A lone tryptophan sits in a loop of the ferric uptake regulation protein from Nitrosomonadaceae, and its broad indole ring is the landmark of the site our nanobody faces. The structures here, and every effect on binding, come from computation and not from experiment.

The target sequence: MERNTRQRNAILGVITEAGRPLSTQEILVEGQAAVPSLSIATVYRTLKDLITEGWIVPVKLPGEADRYELTKLGKHYHFKCSSCSKVFDIHERIKNNNLPAPADFIVESYDLILYGRCSECVPKPGGTEPGVAKHLV

The starting nanobody: EVQLVESGGGLVQPGGSLRLSCAASGYTDSIVFMGWYRQAPGKGREFVAAINRRGSTRYADSVKGRFTISRDNSKNTVYLQMNSLRAEDTAVYYCAAYDSYRGRFAYWGQGTQVTVSS

Predicted complex (target, then binder):
Amino acid sequence: MERNTRQRNAILGVITEAGRPLSTQEILVEGQAAVPSLSIATVYRTLKDLITEGWIVPVKLPGEADRYELTKLGKHYHFKCSSCSKVFDIHERIKNNNLPAPADFIVESYDLILYGRCSECVPKPGGTEPGVAKHLV
Amino acid sequence: EVQLVESGGGLVQPGGSLRLSCAASGYTDSIVFMGWYRQAPGKGREFVAAINRRGSTRYADSVKGRFTISRDNSKNTVYLQMNSLRAEDTAVYYCAAYDSYRGRFAYWGQGTQVTVSS
């Protein structure tokens, strides 16, 4: 019981501090800093309980294992880094309705997933990558 | 804007009880859970307890079984009932609110002092 409470607090604490959706492996590694004996089985079991209790929600991306983030109200979107596989939140509200829809279609809803490189994975300016100099402005 | 005001702190003997209150003004649906943190002199802030909109609760190991968090949705107020207080519970207690739009605890109270001393 005290071990279960410590494990749950470690897992939820990791998710809270991350400020982005985390994979089960990321949760395990970070949670082991507080609870070295934390197992992947405990992570999965605990995540199920936290979802049921309304603390977290799964983030589903096409063809991806689920990520987990704190429960949020309101629409938000996600960015996946193709290099490191980390997922990030896009909190910006879209106020411009320039969605590419066929003429005379009414858009009722949409989802947005961006794929690219996060700031840690962007090549350094002046490295070996051709063409970087043309974007110095 | 959301503002949080704590009350109920004070001086109490070991084994005693206190009830903290956190009144929220400007409360919005973007606030998805609220909680309490504490900071003892010379230490960082540590988590104490939290409650979400469904009424589910979380506690730090050090306070579980002694502290009870609750909320009154009609008054936008969160309470922390602290029983069996110990000297190590002495700290400034802060109310905090998690804003789902900002993805963090965006709002903090000024804090209320709890002192457990014989």

Numbering runs sequentially along each chain, with no antibody scheme. In the starting model, the nanobody's CDR2 gathers around that tryptophan, Trp55, while CDR3 lies along the target's Leu70 to Leu73. Each step changes the template, meaning the best design so far.

If Phe33Leu in CDR1 is tested, it should come out behind the template. The phenyl ring lies against the target's Trp55 and Leu70, and with leucine the complex can't be modelled reliably. A smaller side chain may be unable to span the two. Phe33 stays.

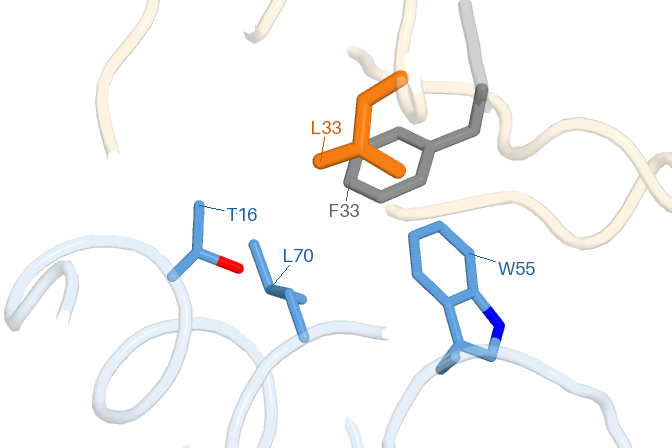
Phe33Leu near Thr16, Trp55 and Leu70, with the old side chain in gray, the new one in orange and target residues in blue. These views use one predicted model apiece and draw its polar contacts as dashes; the discussion ignores those that don't recur across predictions.

The thing to know about Arg58Thr in CDR2 is that it strengthens the predicted interaction. The arginine touches the target's Arg8, Leu12 and Trp55 and hydrogen-bonds to Asn9 and the Arg8 backbone, but it also puts positive charge next to positive charge. Threonine keeps just the Asn9 bond and the Trp55 contact, so relief from repulsion plausibly outweighs the lost surface. Thr58 joins the template.

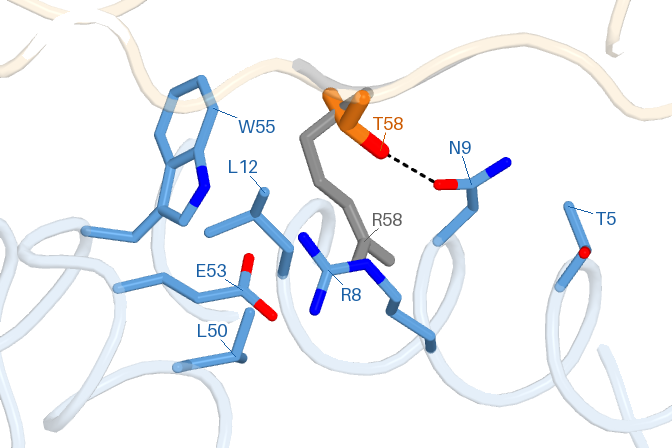
Arg58Thr with the target's Arg8, Asn9, Leu12 and Trp55.

Ser100Glu in CDR3 is predicted to improve binding. In the current template, serine only rests against the target's Lys72. The longer glutamate also reaches Leu73 and hydrogen-bonds to its backbone, which seems to anchor the loop. Glu100 is carried forward.

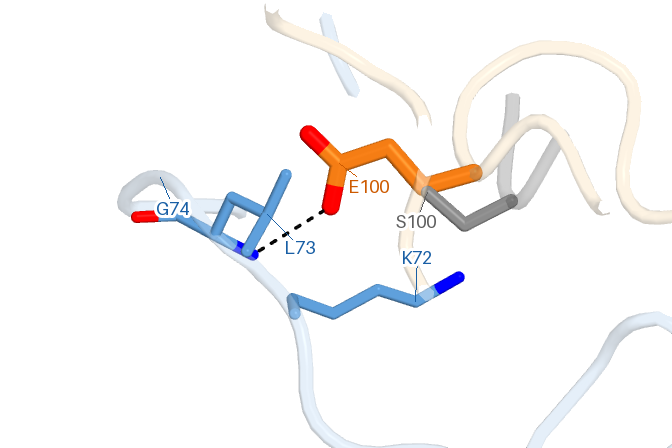
Ser100Glu beside the target's Lys72, Leu73 and Gly74.

Made together, Asn52Ser and Arg54Ser in CDR2 and Tyr98Leu in CDR3 should land far behind the template. The original residues hydrogen-bond to the target's backbone: Asn52 at Glu53 and Gly54, Arg54 at Thr52, and Tyr98 at Thr16. The variant has no dependable binding geometry, so the blame can't be divided, and all three are dropped.

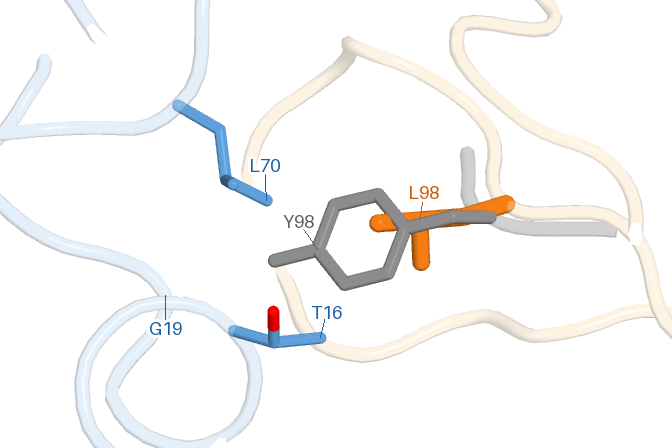
Tyr98Leu, overlaid on the earlier design's pose, with the target's Thr16, Gly19 and Leu70.

What matters about Ala50Glu in CDR2 is that it greatly weakens the modelled interaction. Alanine just grazes the target's Trp55, and glutamate leaves the nanobody's placement uncertain. A larger, charged group is likely hard to bury beside the indole, and Ala50 remains.

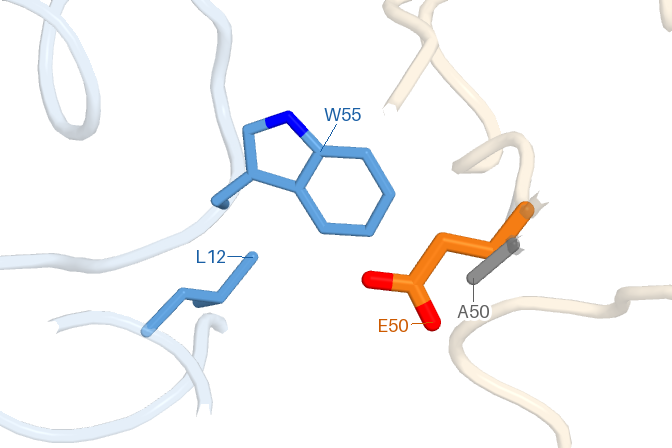
Ala50Glu near the target's Leu12 and Trp55.

Ser56Ala in CDR2 is expected to make no difference to binding. Alanine gives up serine's hydrogen bond to the target's Glu53 backbone but still nestles against Glu53 and Trp55. The hydroxyl appears dispensable, though with nothing gained the template keeps serine.

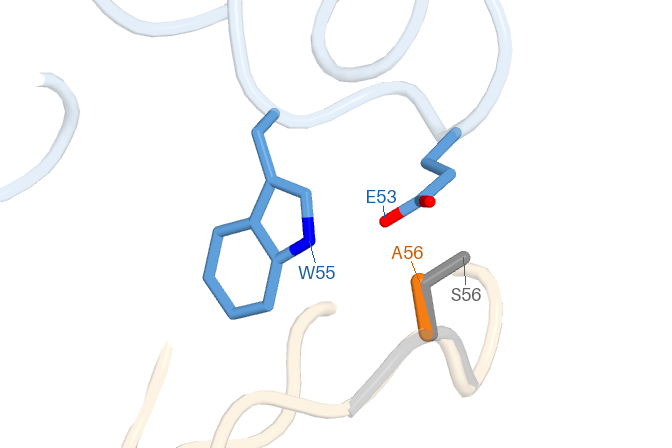
Ser56Ala with the target's Glu53 and Trp55.

If Tyr98His in CDR3 is tested, it should finish level with the template. Histidine still touches the target's Thr16 but loses the bond to its backbone and the contact with Leu70. Meanwhile the nanobody's Ala50 settles against Trp55, perhaps compensating. Tyrosine stays.

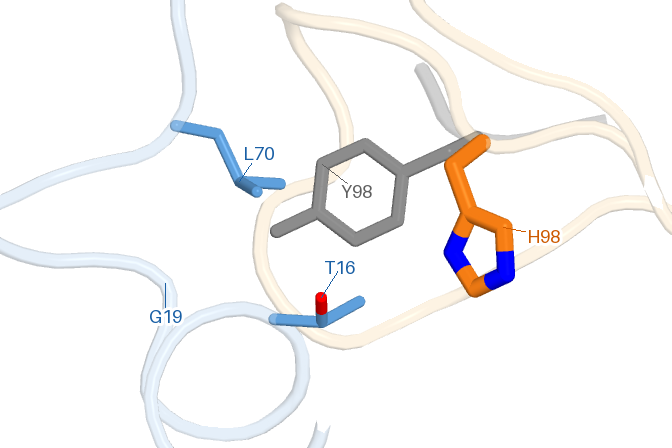
Tyr98His among the target's Thr16, Gly19 and Leu70.

The combination of Arg53Lys and Arg54Pro in CDR2 with Tyr98Trp in CDR3 is predicted to weaken the interaction sharply. In the template, Arg53 leans on the target's Leu73, Arg54 meets Thr52 and Gly54, and Tyr98 bridges Thr16 and Leu70. The variant yields no trustworthy arrangement and is discarded. Proline could distort the loop or tryptophan could crowd its neighbors, but no replacement here is tested alone.

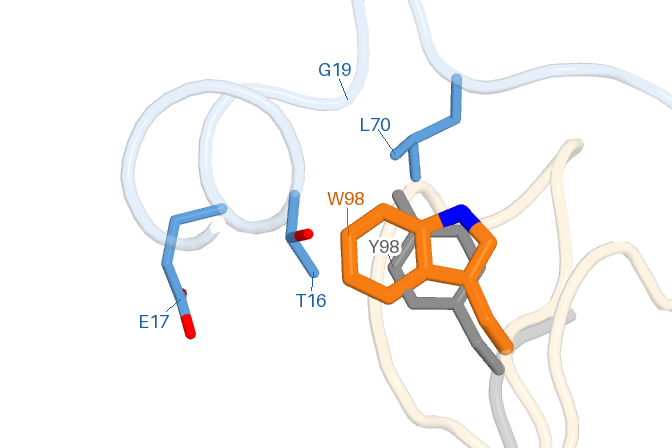
Tyr98Trp with the target's Thr16, Glu17, Gly19 and Leu70.

Ser30Gly in CDR1 makes little difference to predicted binding. Serine and glycine both merely brush the target's Leu73, so there seems little to lose. The template is unchanged.

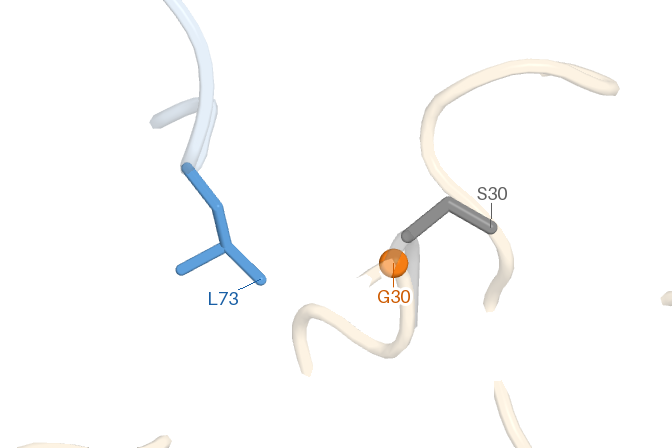
Ser30Gly next to the target's Leu73.

Put to the test, Ile51Leu in CDR2 should trail the template. Both isomers make only glancing contact with the target's Trp55, so the contacts don't explain the drop. Ile51 is retained.

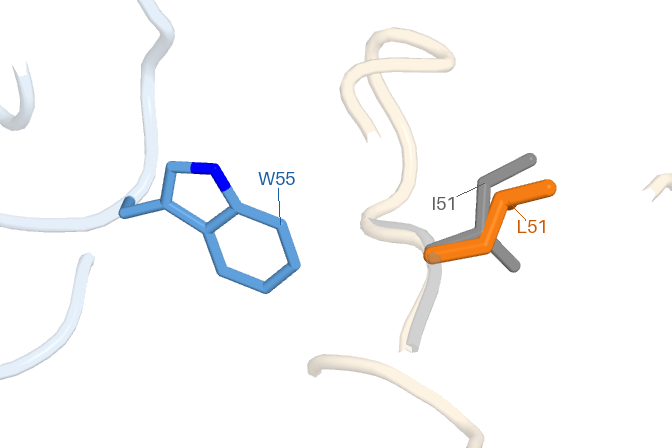
Ile51Leu near the target's Trp55.

The point about Ser56Trp in CDR2 is that it badly weakens the computed interaction. The new ring touches the target's Glu53, but serine's bond to that backbone and its contact with Trp55 both disappear. Alanine does fine without the bond, so bulk is the likelier problem. Serine stays.

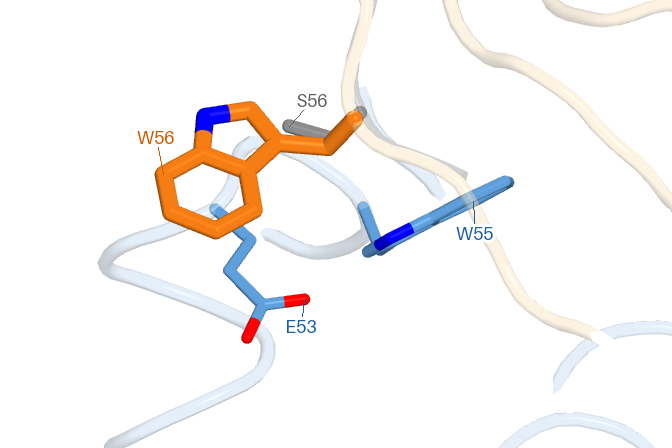
Ser56Trp beside the target's Glu53 and Trp55.

Ser56Met is predicted to impair binding severely. Where serine fits against the target's Glu53 and Trp55, methionine gives no settled model of the complex and is rejected. Taken with alanine and tryptophan, this suggests room for only a small side chain, even when the larger one is flexible.

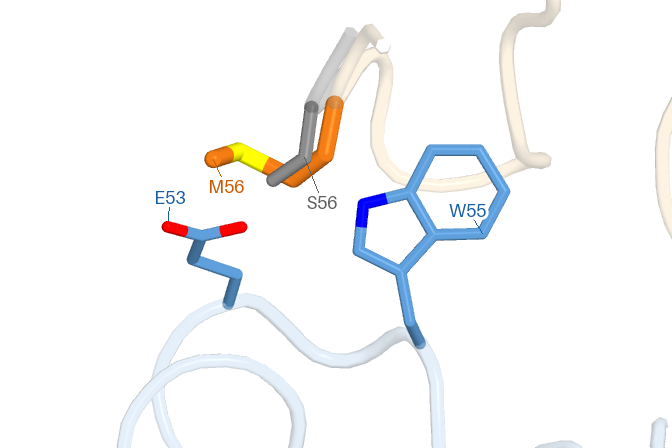
Ser56Met with the target's Glu53 and Trp55.

If Glu100Leu in CDR3 is tested, it should fall far behind the template. Glutamate lies along the target's Lys72 and Leu73 and bonds to the Leu73 backbone. Leucine's side chain can't form such a bond, and the docking becomes uncertain. The spot apparently calls for polarity as well as reach, and Glu100 stays.

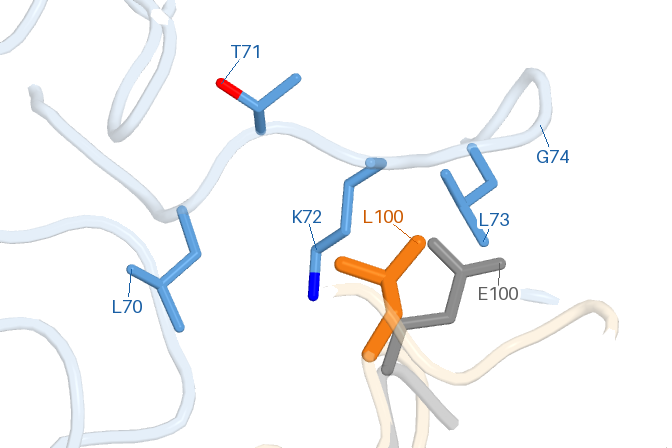
Glu100Leu, overlaid on the earlier design's pose, along the target's Leu70 to Gly74.

The thing to know about Phe105Tyr in CDR3 is that it leaves the predicted interaction about where it was. Phenylalanine's contact with the target's Thr16 fades, while the framework's Asp61 picks up a salt bridge to the target's Arg6. The two changes may offset each other, and the template keeps Phe105.

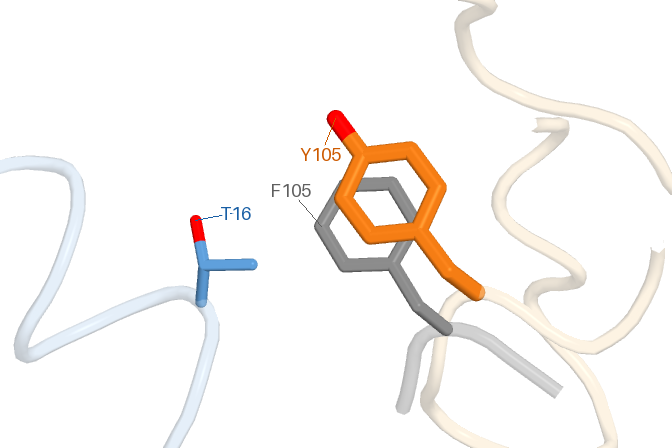
Phe105Tyr near the target's Thr16.

Val32Asn in CDR1 is expected to improve binding. Valine only skims the target's Thr71 and Leu73, whereas asparagine hydrogen-bonds to the Thr71 backbone and sits against Leu73. An amide suits exposed backbone, which may explain the gain. The neighbors shift too: the nanobody's Phe33 reaches Thr71, Ala50 closes on Trp55, and the Glu100 backbone bonds to His91, although Tyr98 loses its bond to Thr16 and Glu100 its close fit against Leu73. Asn32 enters the template.

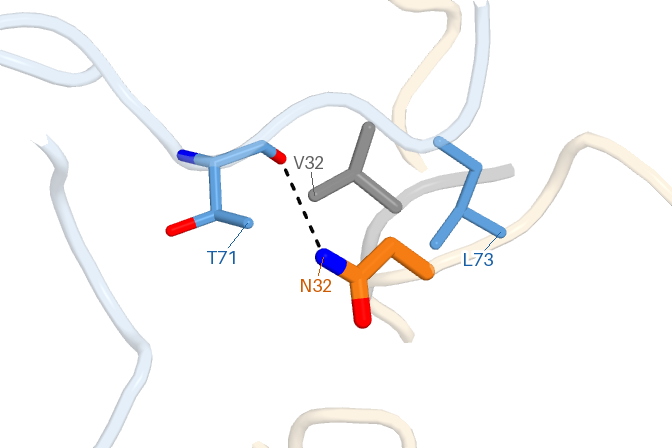
Val32Asn with the target's Thr71 and Leu73.

Tested as a set, Ser30Lys in CDR1, Ser56Ala in CDR2 and Gly103Asn in CDR3 should come out ahead of the template. Lys30 stretches across the target's Leu73 and Gly74, which serine hardly reached. Ala56 again fits against Glu53 and Trp55 without the backbone bond. Gly103 only grazed the target's Thr16 and Gly19, but asparagine hydrogen-bonds to the Gly19 backbone and to Lys72, Asp89 and His91, as befits an amide that both donates and accepts. The nanobody's Tyr98 slips off Thr16.

Ser56Ala alone was neutral on an earlier template, so the gain plausibly comes from the other two, though neither can be singled out. All three are carried forward.

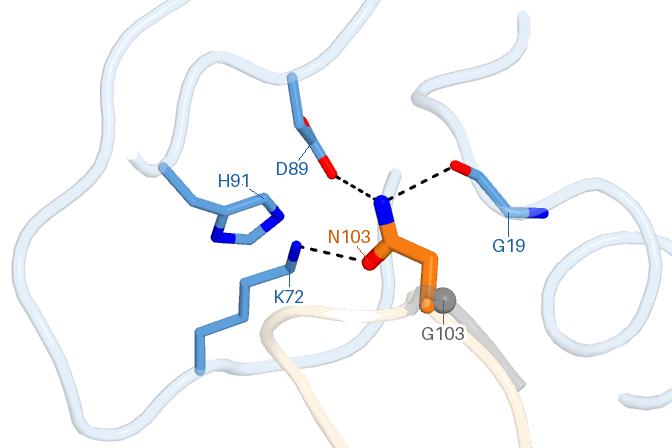
Gly103Asn among the target's Gly19, Lys72, Asp89 and His91.

What matters about reverting with Glu100Ser is that it weakens the modelled interaction. By now Glu100 bonds to the target's Leu73 and Gly74 backbone, and through its own backbone to Lys72 and His91. Serine, polar but presumably too short, only touches Lys72. The nanobody's Lys30 also leaves Leu73 and Gly74, and Phe33 leaves Thr71, although Tyr98 regains Thr16. Glutamate stays.

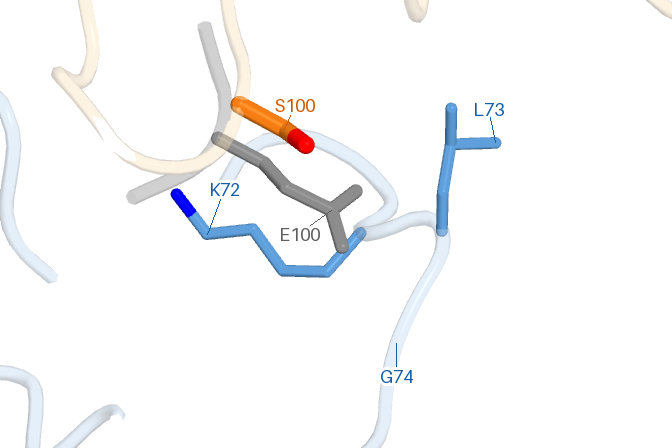
Glu100Ser beside the target's Lys72, Leu73 and Gly74.

Phe33Leu in CDR1, tried on this newer template, is predicted to impair binding. Phenylalanine spans the target's Trp55, Leu70 and Thr71, while leucine holds only Trp55. The nanobody's Lys30 and Ala50 lose their contacts too, and new ones from Thr58 to Leu12 and from Tyr98 to Thr16 apparently don't make up for it. Phe33 is kept.

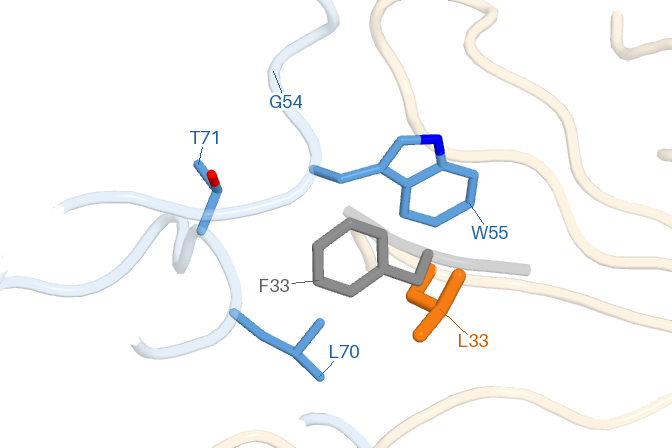
Phe33Leu with the target's Gly54, Trp55, Leu70 and Thr71.

The best design overall carries Ser30Lys, Val32Asn, Ser56Ala, Arg58Thr, Ser100Glu and Gly103Asn. It is predicted to bind far better than the starting nanobody, with a confidently modelled interface.

Its sequence: EVQLVESGGGLVQPGGSLRLSCAASGYTDKINFMGWYRQAPGKGREFVAAINRRGATTYADSVKGRFTISRDNSKNTVYLQMNSLRAEDTAVYYCAAYDEYRNRFAYWGQGTQVTVSS

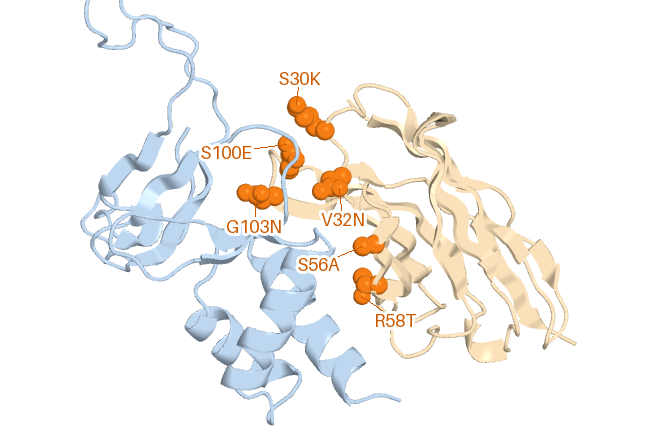
The whole final complex, with the target in pale blue, the nanobody in pale orange and side chains that differ from the start as orange spheres.

The predictions favor a binder that fits closely around the target's Trp55. That means phenylalanine at nanobody position 33 to bridge to Leu70, small residues at 50 and 56, and a short, neutral threonine at 58 to meet Asn9. Along the target's Thr71 to Gly74, they favor polar side chains that reach the backbone, namely Asn32 and Glu100. The nanobody's Lys30 and Asn103, the latter tying into the target's Gly19, Lys72, Asp89 and His91, are supported only as part of a set. Its Asn52, Arg53 and Arg54 also touch the target but were never varied alone, while positions 98 and 105 each tolerate a related ring.

The models argue against positive charge beside the target's Arg8 and, in the nanobody, against glutamate at 50, bulk at 56, serine or leucine at 100, and leucine at 33 or 51.